Interviewer: How does a small helical protein grip a surface that mixes greasy side chains, exposed loop backbone and charges of both signs? That is the problem posed by this XRE family transcriptional regulator from Lysobacter.

The target sequence, possibly a single domain, is: MDAVTNTCLPNARFVRYLKPGDKPELATVQRIADELQVPIAYLFTDSDLLAQMVLAFGLLSEGQQRKALAQIKQQIFLARSSHS

The starting minibinder, of 94 residues, is: SEAELRQTKQDIKDFQDKIEEIREKVEELKANKGKPGVAEKARDLLRFVRFIKRIVSVAKAAQFAAGNAEATAEFQEQIDQLEEYKQQLLEVLA

Folding the sequences together gives this model.
Amino acid sequence: MDAVTNTCLPNARFVRYLKPGDKPELATVQRIADELQVPIAYLFTDSDLLAQMVLAFGLLSEGQQRKALAQIKQQIFLARSSHS
Amino acid sequence: SEAELRQTKQDIKDFQDKIEEIREKVEELKANKGKPGVAEKARDLLRFVRFIKRIVSVAKAAQFAAGNAEATAEFQEQIDQLEEYKQQLLEVLA
């Protein structure tokens, strides 16, 4: 069992070694994402709203994820309501 | 616990030290707006600022879930500082 669960941040000392403006290696970002227990996409997402969606979706069960995705797909189809 | 509170205060300090490093670089880029290379450096720093903001947001969520209103507020203040630097970098890029 690792010491990190859900939203608990064990410590942030890794931040000391990040240099402003550098492009961190993907392996480094993956380790940070694993430690933070967030999807790696969350750390790369520019949009705050999309980032929150990534986190929220990841908290759902697989069944809930499928339902949520189906609802989004339905909204897209309804927005394109001009059926031909 | 006391150990958890000490760790949280250390995290706040580590984030604040990084935010100060960001501030120094933002001021440098603002002073050199329009010069060769500044736009690329501003874009790189902007990505870094967003990255740090995401990390601080996780720390805030953890303290919010733990009921630590004081730490939650301190992390929120750091998020607000990072958002301000993001806006300043966007102005350098404008």

Designer: Structures and outcomes here come from computed predictions, not measurements. Each round makes substitutions in the best design so far, the parent, and is compared with it.

Interviewer: How would you describe the impact of K25N/R54Q/A61E on binding?

Designer: Negligible, by prediction, so the parent stays. Glutamine at 54 loses the salt bridge to target D48 but still hydrogen-bonds to the backbone of target Y42 and T45, which may cushion the loss. Asparagine at 25 only grazes target P20, and position 61 makes no lasting contact either way.

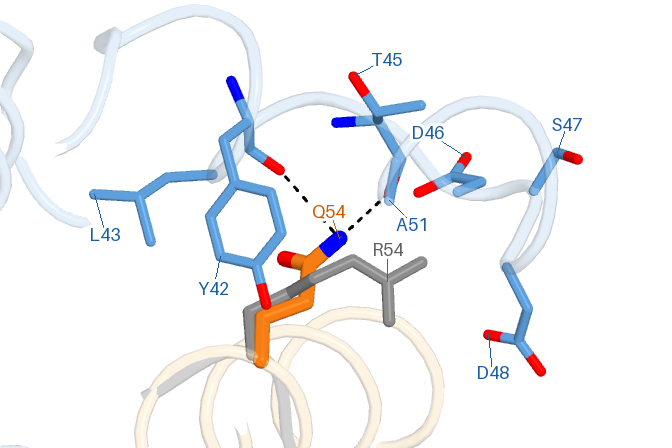
R54Q beside target Y42, T45 and D48, with the old side chain gray, the new one orange and target residues blue. The close-ups each come from a single predicted structure, whose polar contacts are dashed; the text follows the consensus of the predictions, so the two can differ.

Interviewer: Does D11N/L45F make it bind better?

Designer: No, predicted binding stays about the same, and neither is kept. Position 11 gives up packing against target N11 and A12, while hydrogen-bonding to the backbone of target P10 as well as A12. Phenylalanine at 45 rests on target P20, as leucine does.

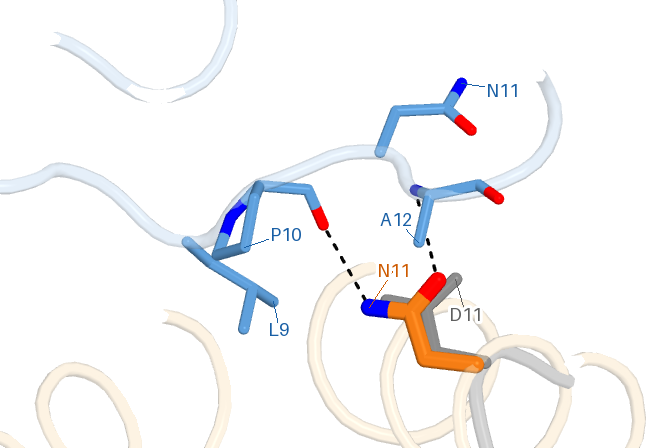
D11N beside target P10, N11 and A12.

Interviewer: Would D11S/R47K leave it binding any differently from the parent?

Designer: Yes, more strongly in the prediction, and this becomes the parent. The contacts don't explain why. Serine at 11 only brushes the target loop that aspartate hydrogen-bonds to. Lysine at 47 ends a close approach to the like-charged target K23, which may help, but binder D44 loses its salt bridge to that same residue.

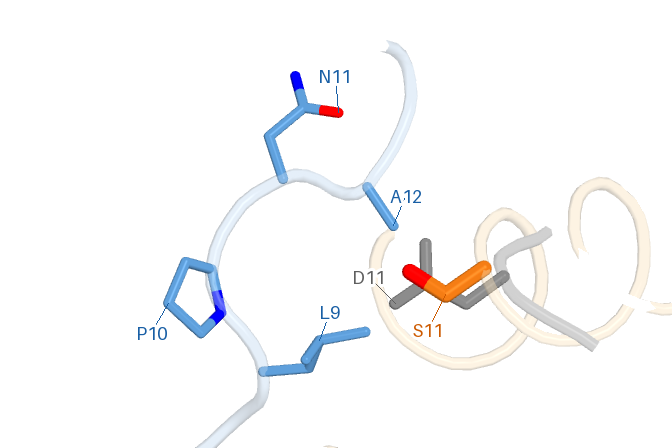
D11S beside target P10, N11 and A12.

Interviewer: How does K18E/R54L look for binding?

Designer: Very poor: predicted binding falls sharply, and the pair is dropped. No reliable bound arrangement emerges. In the parent, binder K18 hydrogen-bonds to the backbone of target V15, R16 and L18, while binder R54 bonds to backbone around target Y42 and pairs with D48. Glutamate and leucine side chains cannot donate those bonds, a plausible cause.

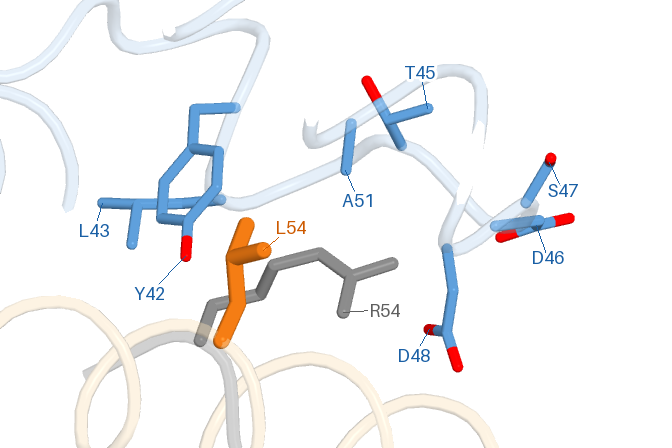
R54L laid onto the parent's pose, near target Y42, T45 and D48.

Interviewer: What impact does A59F have?

Designer: A positive one, the prediction says, and it carries forward. Alanine has no stable contact, whereas the phenyl ring reaches target P10, N11, A12 and L36, probably filling empty space between loop and helix. Binder S11 also gains a hydrogen bond to the backbone of target A12, and binder I22 meets target P20.

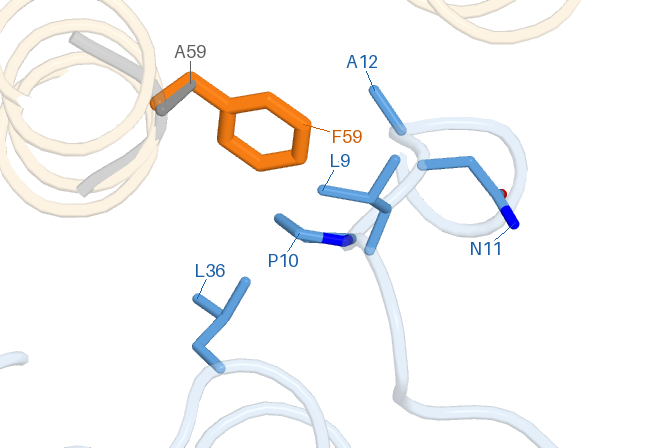
A59F beside target P10, N11, A12 and L36.

Interviewer: Does F51Y/F59I improve binding?

Designer: No, it is predicted to bind worse, so the parent stands. Isoleucine at 59 keeps only target P10 of the ring's partners. Tyrosine at 51 retains target V29 and L43 and adds P24, but brings a hydroxyl into greasy surroundings. Either could be responsible.

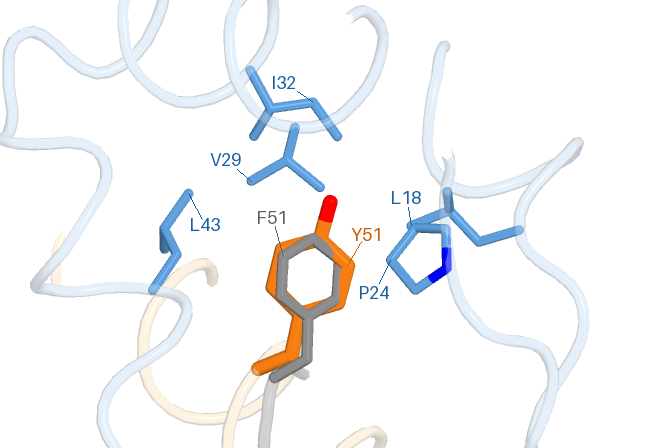
F51Y among target P24, V29 and L43.

Interviewer: Would S11D/I55M/A66K bind any differently?

Designer: Yes, more weakly as modelled, and the set is discarded. Aspartate at 11 regains packing on target N11 and A12, methionine at 55 keeps target F14 while trading L36 for L18 and I32, and position 66 stays out of contact. Binder I22 leaves target P20, but nothing identifies a culprit.

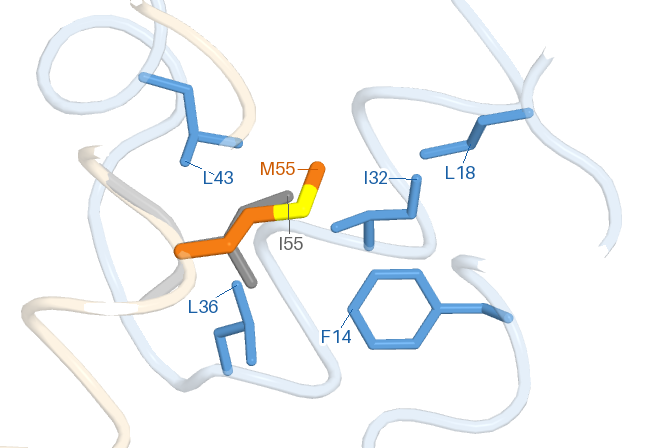
I55M among target F14, L18, I32 and L36.

Interviewer: How does K18Y look?

Designer: Poor; predicted binding deteriorates greatly, so lysine stays. Tyrosine still packs against target V15 and P20 and hydrogen-bonds to the backbone of target L18, but loses the bond to V15. Both it and binder D14 also stop packing on target R16. A rigid ring seems ill suited to reaching several backbone acceptors at once.

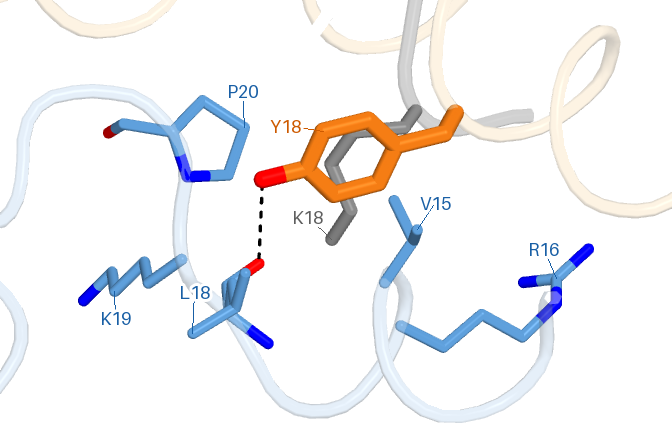
K18Y beside target V15, R16, L18 and P20.

Interviewer: How would you describe the impact of L45F/F48E/R54E?

Designer: Strongly negative in the prediction, with no dependable placement of the binder, so none is kept. The parent's F48 lies across target L18, K19 and P20, and its R54 pairs with target D48. The glutamates remove that ring and would set acid against acid. They are likelier causes than L45F, which was tolerated earlier.

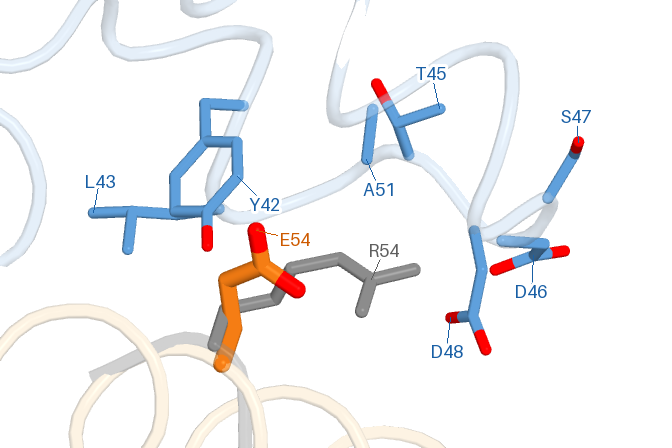
R54E laid onto the parent's pose, near target Y42, D46 and D48.

Interviewer: Does S11V/F48Y/K53R make it bind better?

Designer: No, computed binding is far worse, and the parent remains. Valine at 11 loses the hydrogen bond to target A12, and binder Q7 and F15 lose packing on the same loop. Tyrosine at 48 keeps its partners and adds a bond to the backbone of target L18, while arginine at 53 still pairs with target D48. A loosened loop may contribute, though the substitutions aren't separated.

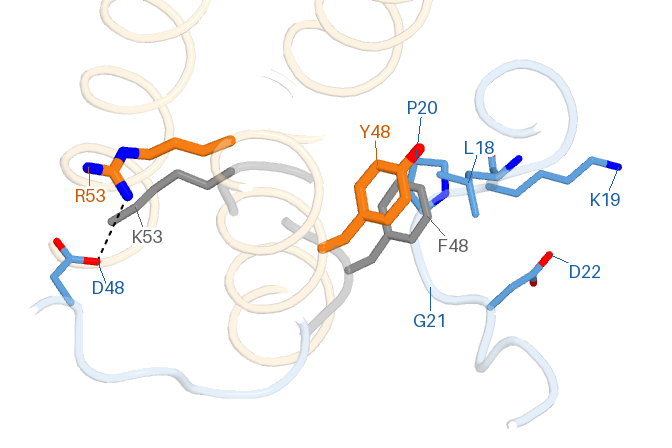
F48Y and K53R with target L18, K19, P20 and D48.

Interviewer: Would K35E change how it binds?

Designer: No, essentially no difference is predicted, and it isn't adopted. Position 35 sits in a binder loop with no lasting target contact before or after, so its charge probably matters little.

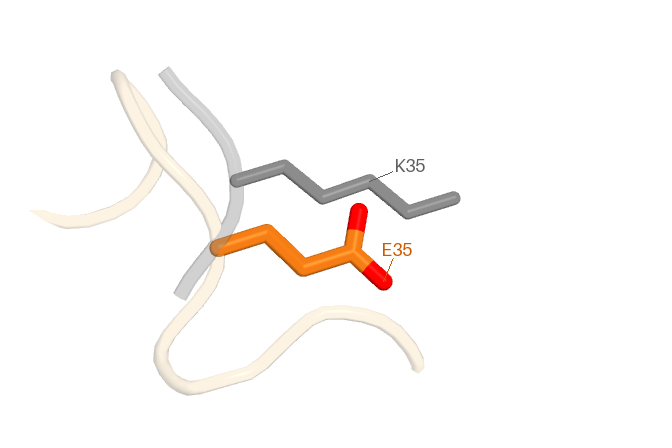
K35E, with no target residue close enough to draw.

Interviewer: How does D14W/L45T look for binding?

Designer: Very poor, with a large predicted decline, so both are dropped. The binder adopts a different pose. Position 14 loses its salt bridge to target R16, and the tryptophan lies against target T28 and I32 instead. Threonine at 45 loses touch with target P20. The original contacts may help hold the binder in register.

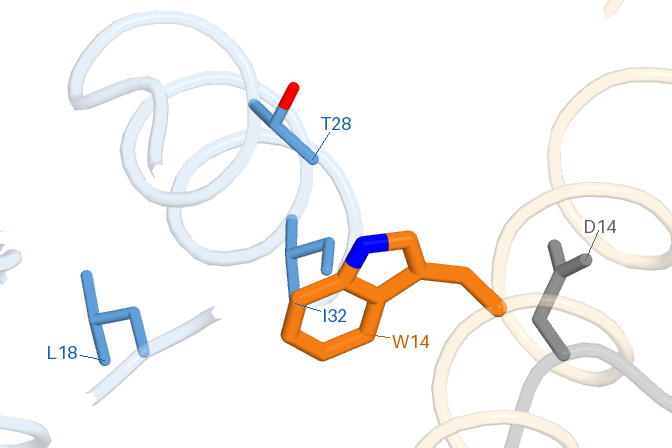
D14W near target T28 and I32, with the parent laid onto the new pose.

Interviewer: What is the impact of L5E/F51M/I55M?

Designer: Positive, as computed, and this is the new parent. Methionine at 55 keeps target F14 and L36 and adds L18, I32 and L43. Methionine at 51 keeps target V29 and swaps L43 for P24, while binder F59 gains target F14. Position 5 makes no stable contact. Two flexible chains may fit this hydrophobic patch well together, but I55M also appeared in a losing set, so it can't take the credit alone.

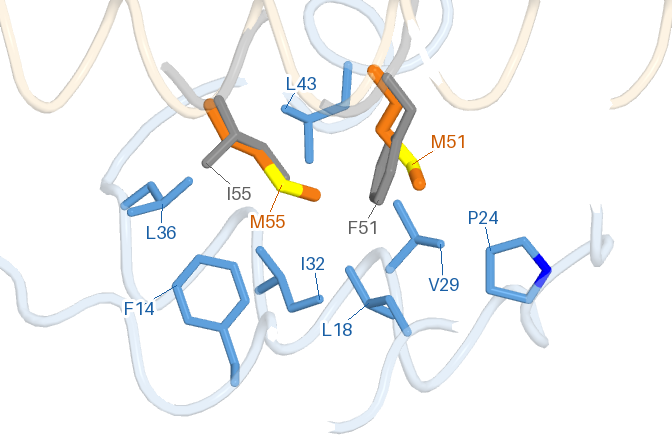
I55M and F51M among target F14, P24, V29, I32, L36 and L43.

Interviewer: Does E21Q strengthen binding?

Designer: No, it is expected to stay about the same, and glutamate remains. Glutamate leans on target P20, whereas glutamine only skims target L18 and P20. Neither that packing nor the charge appears essential.

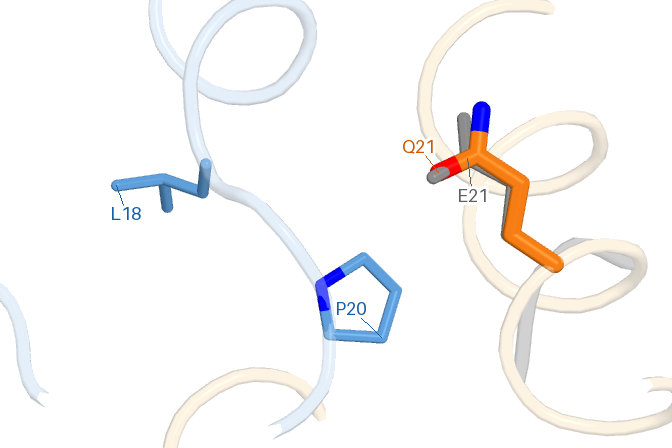
E21Q beside target L18 and P20.

Interviewer: Would F15Y bind any differently from the parent?

Designer: Essentially no differently, by prediction, so it isn't kept. Both rings sit against target A12 and V15, and the hydroxyl finds no hydrogen bond to the target.

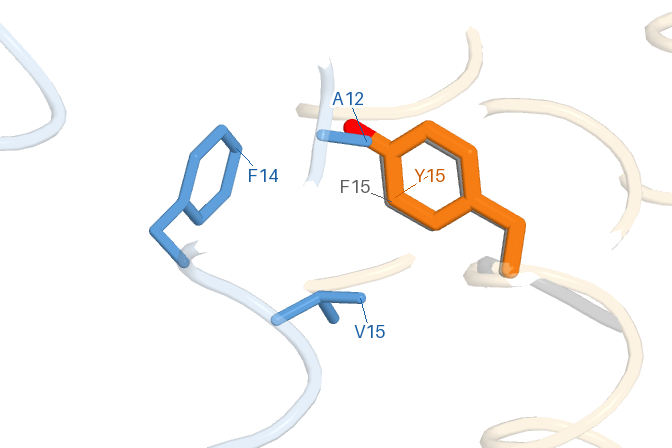
F15Y beside target A12, F14 and V15.

Interviewer: How does M55K/A66G look?

Designer: Poor; predicted binding drops steeply, no credible complex forms, and the parent stays. Lysine would put a charge where methionine nestles among target F14, L18, I32, L36 and L43, which is probably costly. Position 66 has no target contact in the parent, though glycine could destabilize its helix.

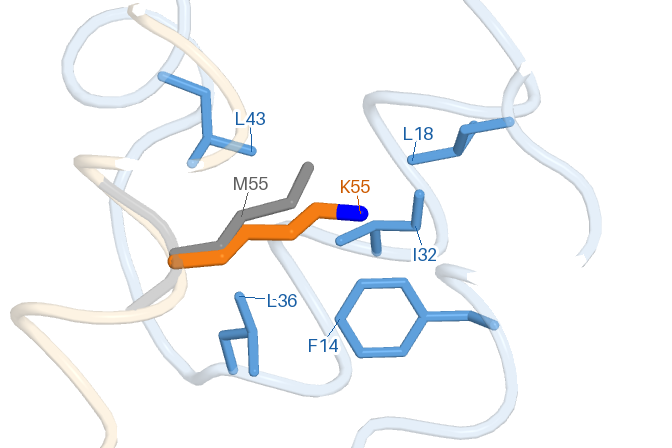
M55K laid onto the parent's pose, among target F14, L18, I32, L36 and L43.

Interviewer: How would you describe the impact of K18R?

Designer: Negligible in the prediction, and lysine is retained. Arginine loses packing on target P20 but preserves hydrogen bonds to the backbone of both target V15 and L18. Set beside the tyrosine result, that suggests the position needs a flexible, positively charged donor.

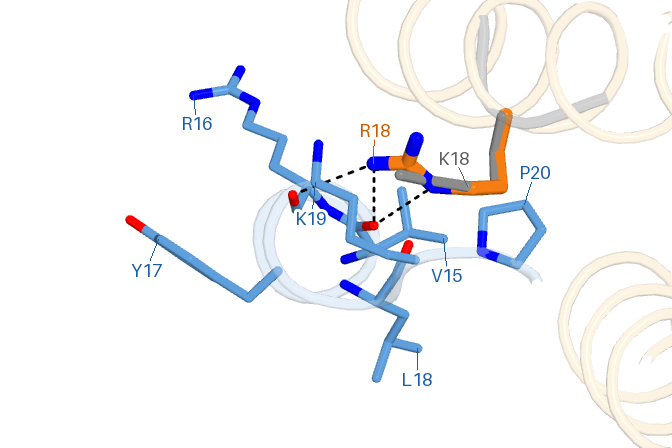
K18R beside target V15, L18 and P20.

Interviewer: Which design comes out best overall?

Designer: The one carrying L5E/D11S/R47K/F51M/I55M/A59F. It is predicted to bind far better than the starting design, with a confidently modelled interface.

Its sequence is: SEAEERQTKQSIKDFQDKIEEIREKVEELKANKGKPGVAEKARDLLKFVRMIKRMVSVFKAAQFAAGNAEATAEFQEQIDQLEEYKQQLLEVLA

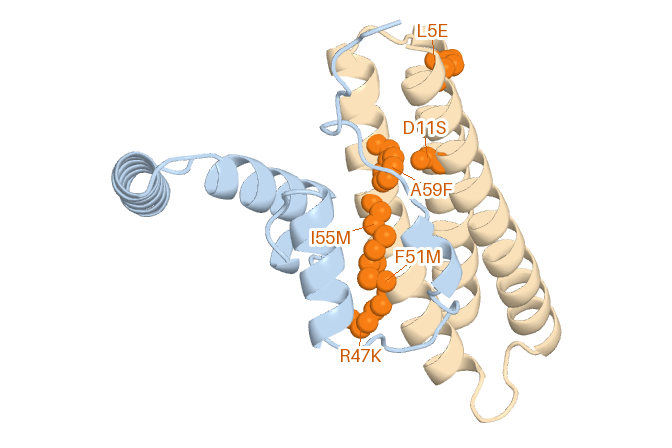
The whole final complex, with the target pale blue, the binder pale orange and side chains that differ from the start as orange spheres.

Interviewer: So what does this target want from a binder?

Designer: The predictions favor a hydrophobic face on the binder's second helix. Phenylalanine at 59, the only gain traced to a single substitution, spans target L36 and the loop from P10 to A12. Methionines at 51 and 55, favored as part of a set, cover the patch around target F14, V29, I32 and L43, and binder F48 lies over target L18 to P20.

Around that face, they favor polar side chains matched to the target's backbone and charges: lysine or arginine at binder 18, a small serine at 11, and aspartate at 14 facing target R16. Arginine at binder 54 reaches both backbone and target D48, although glutamine is tolerated in one combination. Binder positions 15, 21 and 35 accept the substitutions tried.

They disfavor tyrosine at binder 18. Judging from combined substitutions, they also argue against charge at 48 or 55, glutamate at 18, a bulky ring at 14, and a side chain at 54 that cannot donate hydrogen bonds.